# A nanobody against the strands and acidic loops of ErpA

A phenylalanine on one strand of the target offered a binder both an aromatic ring to lean on and a backbone to pair with. That target was the iron-sulfur cluster insertion protein ErpA from Psychromonas ingrahamii, and the binder was a nanobody. All structures and outcomes here came from computation, with nothing measured at the bench.

Target sequence: MTSEVQVEVAMPIYFSDSAANKVKGLIAEEENPNMKLRVYVTGGGCSGFSYGFTFAETANEDDTKIENAGVTLLVDPMSLQYLVGGTVDYTNGLEGSRFFVNNPNATATCGCGSSFSM

Starting nanobody: EVQLVESGGGLVKPGGSLRLSCAASGFTIKYYVMAWFRQAPGKEREFVSAIDGFGQTYYADSVKGRFTISRDNAKNSLYLQMNSLRAEDTAVYYCARDSDGGHDPWNGEYAYWGQGTLVTVSS

Computed backbone of the complex, before any changes:
């Protein structure tokens, strides 16, 4: 009785431990417990869209909220359409540190799962 | 209290340059979408440029290649470098911060505004 687990995993958007812990550190640094991470989709990029990030102190009425490690990720309804099944993640590599989106449904030829914000 | 104070406006000839500054207080500029808007006499306020909390920049088509937005987190200040100025750039320039809920820079509802600084481009 195991058949359809794969379908259930696709919703909603995921907020990785790495990203949540990074934001938690920033909250402590800024001493701002209301600080939340927002991910959004905007025009531009190789397929006409790109991902961006900002901080917010409040949620908007229609936001989707994802919690991890006591930290909130916010997504507006329009952006959510492009992000479903993806993961907001954080990398701290030799080439720099950044938040990014890993979206298996949109990583084809144009790299929409990762921001090319320079 | 969030406060934004613009400076650096003035009279300049076509082809000239100016650098606008916006001193921010009451919040840490680094984490918010910040923008410049302008309003010419008798016209509606229009978007000029924005920088998001992670440093990505945005420009209206009319100013691309001529204007550069930047910020200095240590001074908690936003800047607009304006080069190759034209008569149609004449306006009051306003510094703005996105609402507490946050938005992308194009669709944002900017909730906090400075008093504006006048830029006049004239022969």
């Amino acid at each position: 009785m195991t058949s359809e687990v794969q379908v259930e995993v696709a919703m909603p958007i995921y907020f990785s431990d790495s990203a949540a812990n990074k934001v938690k550190g920033l909250i402590a640094e800024e001493e701002n417990p209301n600080m939340k991470l927002r991910v959004y989709v905007t025009g531009g990029g190789c397929s006409g869209f790109s991902y961006g990030f900002t901080f917010a102190e409040t949620a908007n009425e229609d936001d989707t909220k994802i919690e991890n490690a006591g930290v909130t990720l916010l997504v507006d309804p329009m952006s959510l359409q492009y992000l479903v099944g993806g993961t907001v993640d954080y990398t701290n590599g030799l080439e720099g540190s950044r938040f990014f989106v890993n979206n298996p449904n949109a990583t084809a030829t144009c790299g929409c799962g990762s921001s090319f914000s320079m | 209290e969030v406060q934004l104070v613009e400076s650096g406006g003035g009279l300049v000839k076509p082809g000239g340059s100016l650098r606008l500054s916006c001193a921010a207080s009451g919040f840490t500029i680094k984490y918010y979408v910040m923008a410049w808007f302008r309003q010419a006499p008798g016209k509606e306020r229009e978007f000029v440029s924005a920088i998001d909390g992670f440093g990505q920049t945005y420009y209206a088509d009319s100013v691309k290649g001529r204007f550069t937005i930047s910020r200095d987190n240590a001074k908690n200040s936003l800047y607009l470098q304006m080069n190759s100025l034209r008569a149609e750039d004449t306006a009051v320039y306003y510094c703005a911060r996105d609402s507490d809920g946050g938005h992308d820079p194009w669709n944002g509802e900017y909730a906090y505004w400075g008093q504006g600084t006048l830029v006049t481009v004239s022969s």

Numbering runs sequentially along each chain, without an antibody scheme. The phenylalanine, target F55, lay among strand residues R38, Y40, F53 and T54, near acidic loop residues E57, D62, D63 and D76.

In the binder's first variable loop, CDR1, Y31 engaged target F55, while T28 and Y32 hydrogen-bonded to target E30 and E57, respectively. In CDR2, D52 bonded to target Y40 and F54 rested against target F53 and F99. CDR3 made its hydrogen bonds through its backbone. This design was the first incumbent, the running best on which each trial's swaps were made.

## The binder's loops across the target's strands

In trial 1, the predicted effect of T28R/H103S/D104V on binding was negative. Binder T28 had bonded to target E30 and D104 had lain against target Y40, while H103 only grazed the surface. The variant could not be placed reliably, so it was unclear whether the long arginine or the changed CDR3 was responsible.

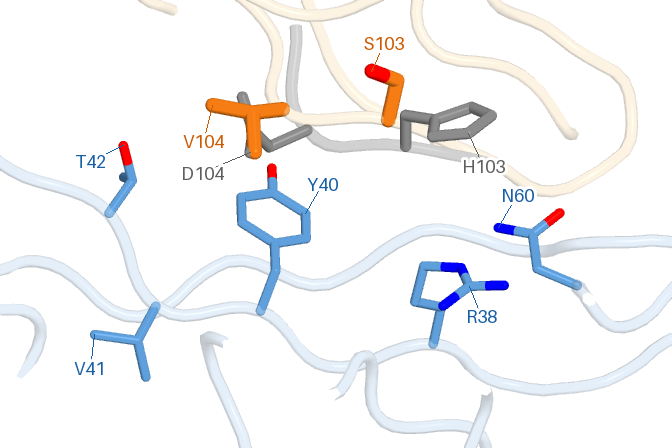
H103S and D104V near target R38, Y40 and N60, with old side chains in gray, new ones in orange and target residues in blue. Here and below, any dashes link polar atoms that lie close in one sampled model; some don't hold up in repeat predictions, and the text doesn't count them.

Scoring Y32L/F54L/G101T in trial 2 suggested poorer predicted binding. The leucines removed the hydroxyl that had reached target E57 and the ring that had met target F53 and F99. Threonine may also have restricted the backbone where binder G101 bonded to target R38, but no dependable pose emerged to check this.

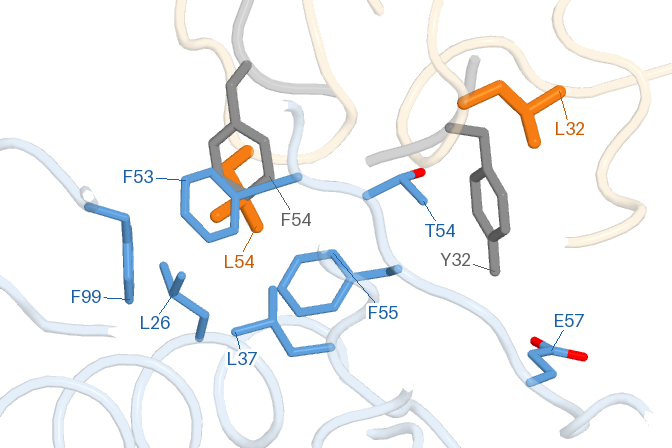
F54L and Y32L with target F53, F55, E57 and F99.

For Y32R/Y58N/G102T, trial 3, the computed binding verdict was unfavorable. The old residues had contacted target E57, T42 and R38, respectively, and none of the new ones held a steady contact, even though arginine could in principle pair with glutamate. Binder T28 and D100 also lost hydrogen bonds, suggesting a wider loosening.

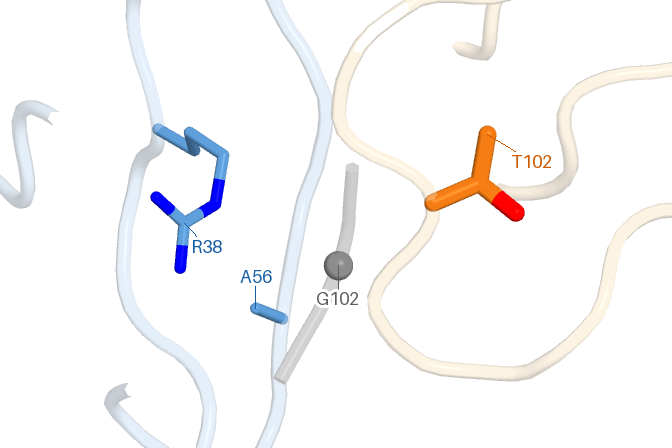
G102T beside target R38 and A56.

Applied in trial 4, Y31N/Y58M/G102Y was predicted to be strongly detrimental to binding. It removed the tyrosines resting on target F55 and T42 and put a ring where glycine had approached target R38. Lost packing and crowding were both plausible, though the variant's placement was uncertain.

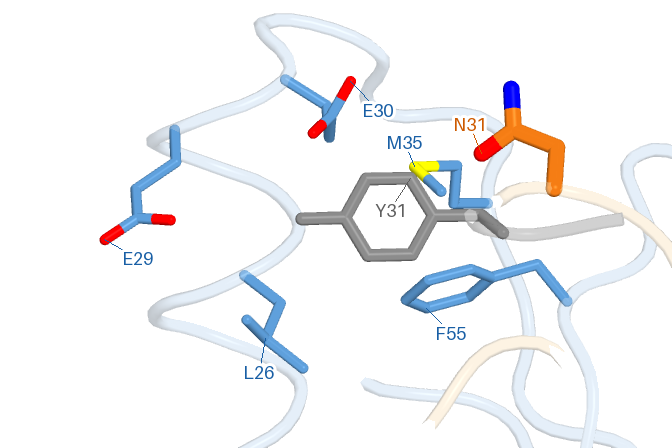
Y31N among target L26, E30, M35 and F55.

The modelled effect of F54Y/G102V on binding, in trial 5, was negative. Tyrosine added a hydroxyl at a greasy contact with target F53 and F99, and valine put a branch next to the backbone that had bonded to target R38. Without a trustworthy pose, neither explanation could be preferred.

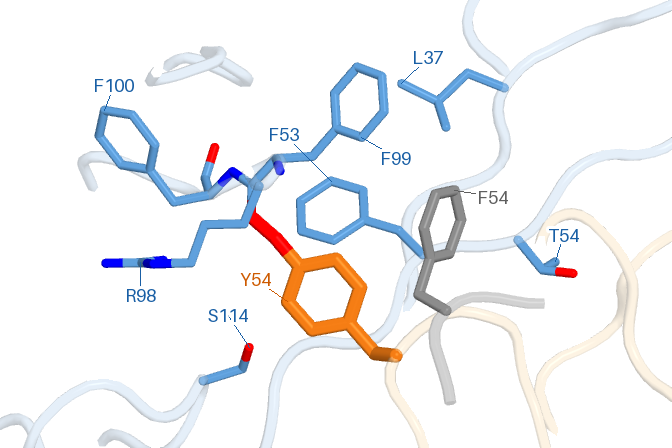
F54Y near target F53, R98 and F99.

## CDR3 beside target R38 and the E57 loop

Scoring Y32F/Q56I/D100N in trial 6 suggested roughly unchanged predicted binding, and the incumbent stayed. Binder F32 traded the bond to target E57 for packing on target F55, and I56 made no lasting contact. N100 removed a negative charge near target E57 and bonded to target R38, T58 and N60. As the pose shifted, binder R97 gained a salt bridge to target E57, but binder F54, G102 and D104 lost contacts. Gains and losses apparently cancelled.

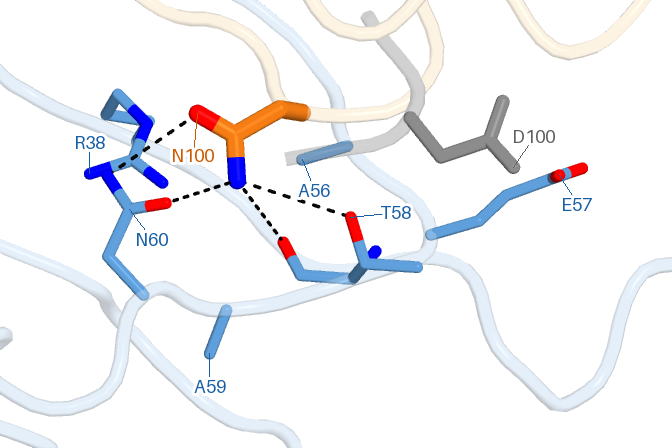
D100N with target R38, E57, T58 and N60.

For trial 7, V33L/H103Q/D104Q, the predicted binding verdict was unfavorable. Binder V33 and H103 had only brushed the target, whereas D104 had rested on target Y40. The variant had no well-defined position, and the old contacts alone did not explain the decline.

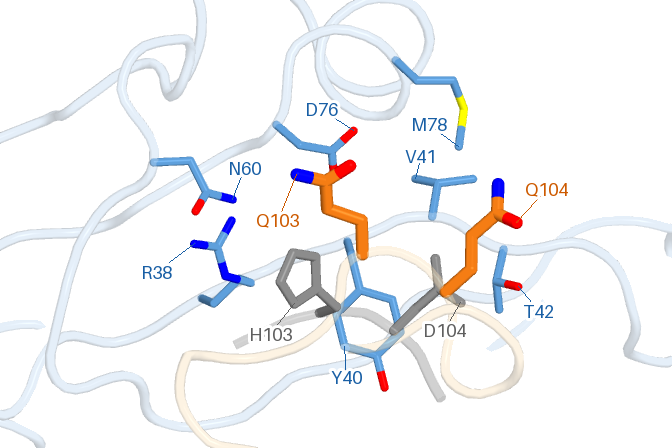
H103Q and D104Q near target R38, Y40, N60 and D76.

In trial 8, T28Y/D52K/G102M was predicted to be very harmful to binding. The replaced residues had hydrogen-bonded to target E30, Y40 and R38, respectively. A charged lysine cannot accept a hydrogen bond from tyrosine as aspartate can, which may have contributed, although no reliable complex was obtained.

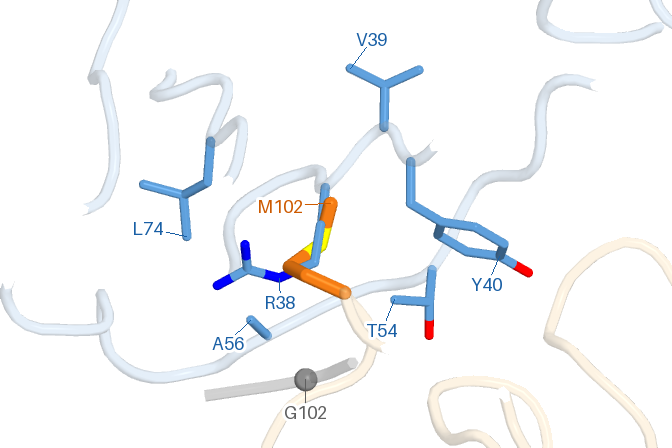
G102M laid onto the incumbent's pose, near target R38, Y40 and T54.

The computed effect of V33A/D100E/P105Y on binding, in trial 9, was strongly negative. Glutamate at binder position 100 kept the charge that had sat near target E57 and lengthened its reach. Replacing binder P105, which had lain on target Y40, may also have made CDR3 floppier. The variant's pose remained unresolved.

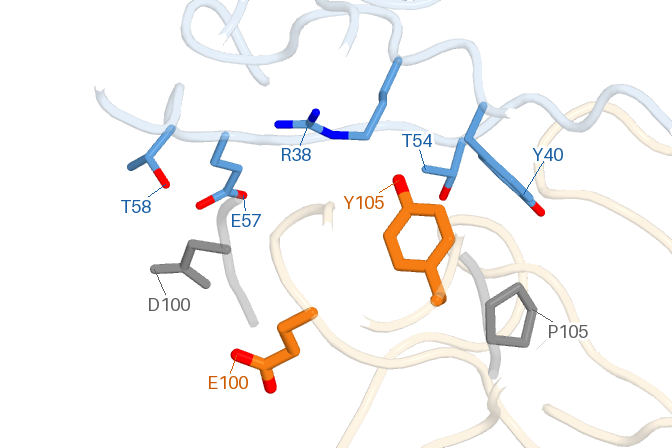
P105Y and D100E with target R38, Y40, E57 and T58.

Scoring Y32L/D100K/G101L in trial 10 pointed to far poorer predicted binding. Lysine might seem a natural partner for target E57, but binder D100 had held target E57 and T58 through its backbone, as G101 had held target R38. Larger side chains may have upset that arrangement, though there was no credible pose to inspect.

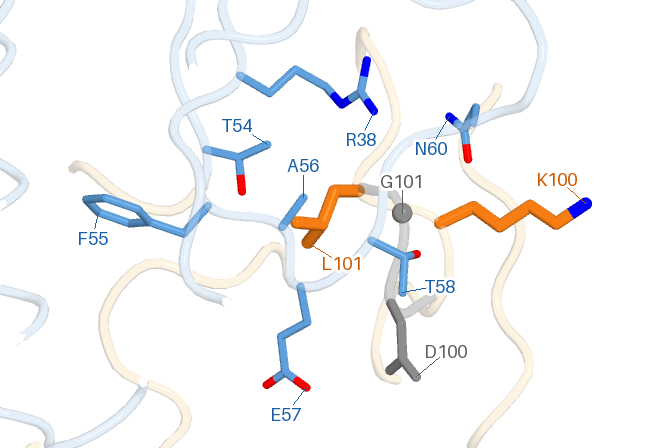
G101L and D100K laid onto the incumbent's pose, beside target R38, E57 and T58.

For G102W/D104M in trial 11, the modelled binding verdict was strongly unfavorable. Large hydrophobic groups replaced residues that had met target R38 and Y40, and the binder found no convincing position. Greasy bulk was perhaps a poor match for this polar patch.

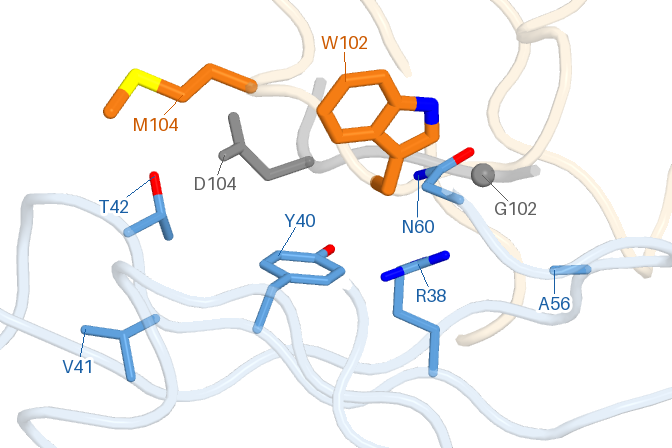
G102W and D104M laid onto the incumbent's pose, near target R38, Y40 and N60.

Applied in trial 12, Y31N/D100Q/W106T was predicted to be detrimental to binding. Binder N31 kept both backbone pairing and packing with target F55, so those contacts did not strictly require tyrosine. Q100 bonded to target R38 and N60 in place of E57 and T58, and T106 lost a faint touch on target T42. The pose shifted, taking binder T28 off target E30 and moving binder F54 from target F53 and F99 to S50 and G52, probably a poorer seat for a ring.

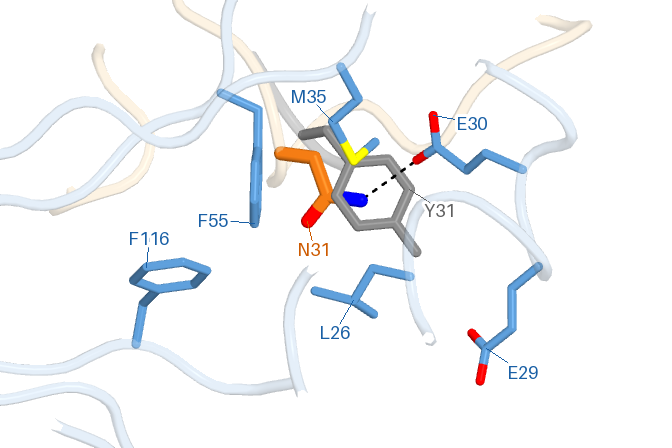
Y31N with target L26, E30, M35 and F55.

## CDR2 and the flanking loops

In trial 13, the predicted effect of G53P/F54Q/G102R on binding was positive, and the variant became the incumbent. Binder P53 packed against target F53 and T54, where glycine had offered almost nothing. Q54 lay against target R98 and F99 and bonded to the latter's backbone, while R102 formed a salt bridge with target D76. Binder D98 gained a bond to target T54, although D52 lost target Y40 and D100 lost its backbone pairing.

Position 102 therefore had room for a long side chain. Arginine's charge plausibly set it apart from the uncharged replacements tried earlier, but none of these swaps was tested alone.

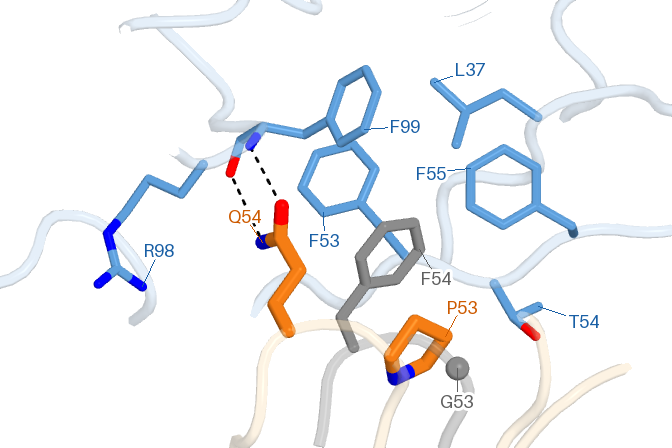
F54Q and G53P with target F53, T54, R98 and F99.

Scoring Y32F/N107E/E109S in trial 14 suggested better predicted binding, and these swaps were carried forward. Binder Y32 had by now been only skimming the target, so its hydroxyl was probably dispensable, and F32 settled against target F55. Binder positions 107 and 109 made no steady contact before or after. In the shifted pose, binder V33 packed against target T54 and D52 regained target Y40, while Q54 lost its packing on target R98 and its bond to target F99. Y32F had also been part of neutral trial 6, so its value may have depended on context.

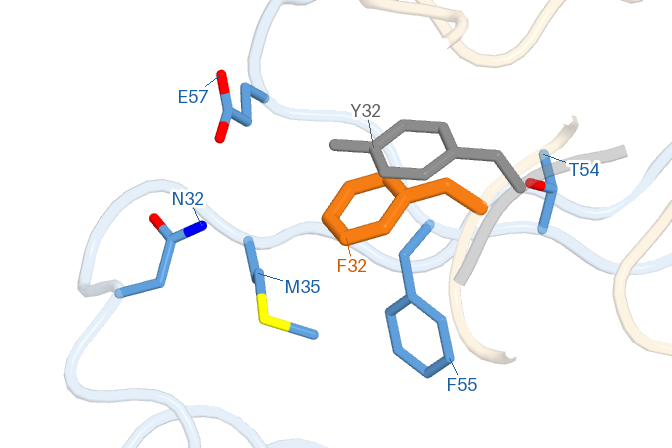
Y32F near target M35, T54, F55 and E57.

For Q56I/P105D in trial 15, the computed binding verdict was favorable, making this the incumbent. Binder I56 merely grazed target T42, and position 105 held no stable contact as either proline or aspartate. Binder Q54 gained a hydrogen bond to target Y40. The swapped residues' own contacts did not explain the improvement, which may have been indirect.

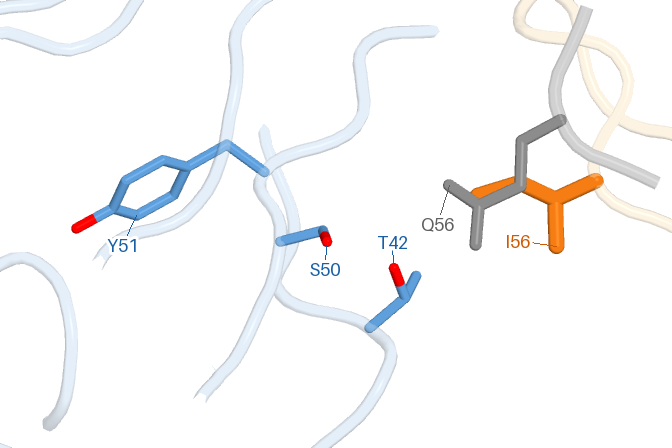
Q56I beside target T42, S50 and Y51.

## Around target F55 and the acidic patches

Applied in trial 16, Y31D/S99R/D100Q was predicted to be severely detrimental to binding. Binder Y31 had packed against target L26, E30 and F55, so aspartate removed a broad surface and risked repelling the glutamate. Binder S99 had paired its backbone with target E57 and T58 and lent its hydroxyl to the threonine, a close fit that arginine might not preserve. D100 had held target R38 and N60. With no reliable new pose, these readings remained inferences.

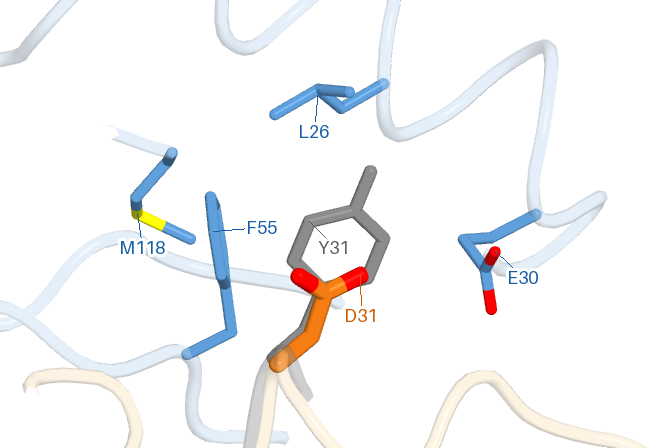
Y31D laid onto the incumbent's pose, among target L26, E30 and F55.

The modelled effect of F32V/R97H/R102H on binding, in trial 17, was strongly negative. Valine lost the packing of binder F32 on target M35 and F55. The histidines lost the salt bridges from binder R97 to target E57 and from binder R102 to target D62 and D63, its partners in the incumbent. Histidine is shorter than arginine and mostly uncharged, which probably mattered here. The pose also moved, and binder T28 let go of target E30.

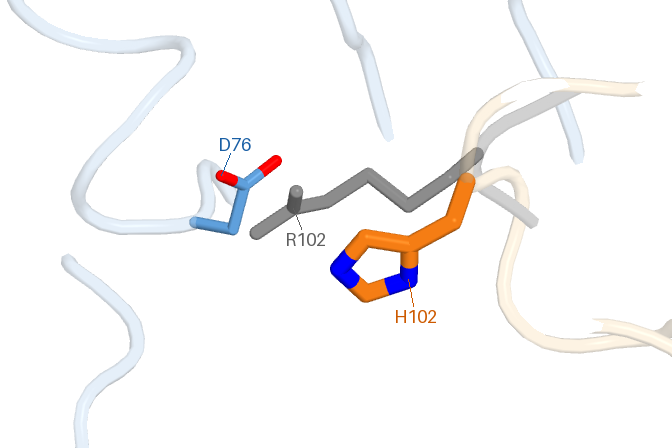
R102H near target D76, with the old binder laid onto the new pose.

Scoring V33N/P53Y/R97K in trial 18 suggested poorer predicted binding. Locally the swaps looked reasonable: N33 bonded to target T54, Y53 packed along target F53, T54 and F55, and K97 kept the salt bridge to target E57. However, binder Y112 lost its hold on target E57, and Y31 lost a backbone bond to target T54. Those neighboring losses may have outweighed the new contacts.

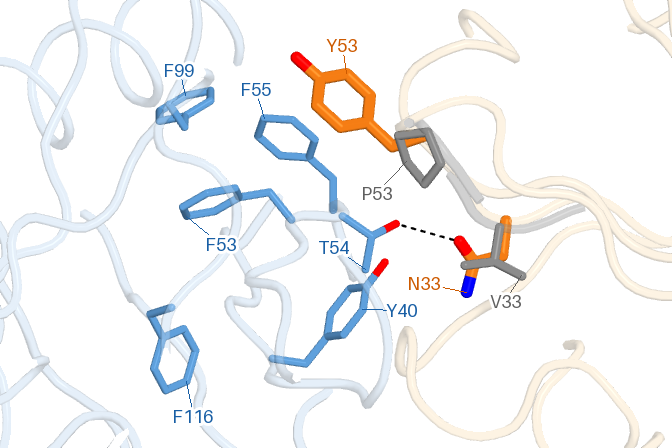
P53Y and V33N with target Y40, F53, T54 and F55.

## The interface as a whole

The best design came from trial 15 and carried Y32F/G53P/F54Q/Q56I/G102R/P105D/N107E/E109S. Its interface was modelled confidently, and its predicted binding was far better than that of the start.

Final nanobody: EVQLVESGGGLVKPGGSLRLSCAASGFTIKYFVMAWFRQAPGKEREFVSAIDPQGITYYADSVKGRFTISRDNAKNSLYLQMNSLRAEDTAVYYCARDSDGRHDDWEGSYAYWGQGTLVTVSS

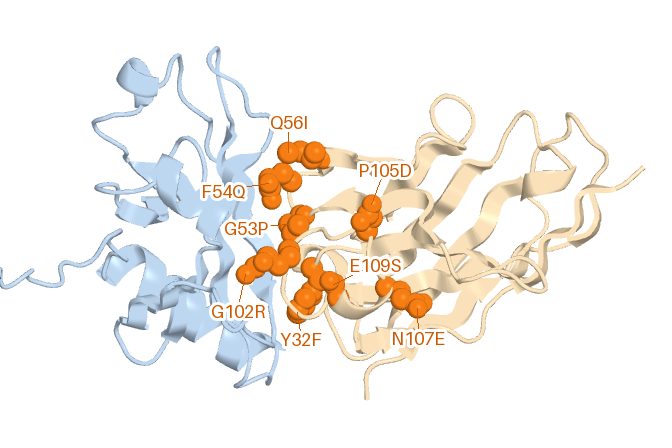
The final complex, with the target in pale blue, the binder in pale orange and side chains that differ from the start as orange spheres.

The predictions favored aromatic binder residues at 31 and 32 around target F55, with T28 hydrogen-bonding to target E30. Over target T54 they favored compact, nonpolar V33 and P53, and around target Y40 the polar partners D52, Q54 and H103. For the acidic loops they favored arginines: binder R97, supported by Y112, at target E57, and binder R102 at target D62 and D63, despite the like charge of target R38 nearby. Short, polar S99 and D100 held the target loop from E57 to N60.

The predictions disfavored designs that lost the rings at binder 31 or 32, put long side chains at 99 or 100, placed uncharged bulk at 102, or replaced D104 or the interface arginines. Because every trial combined swaps, these preferences were better supported for the combinations than for any single residue.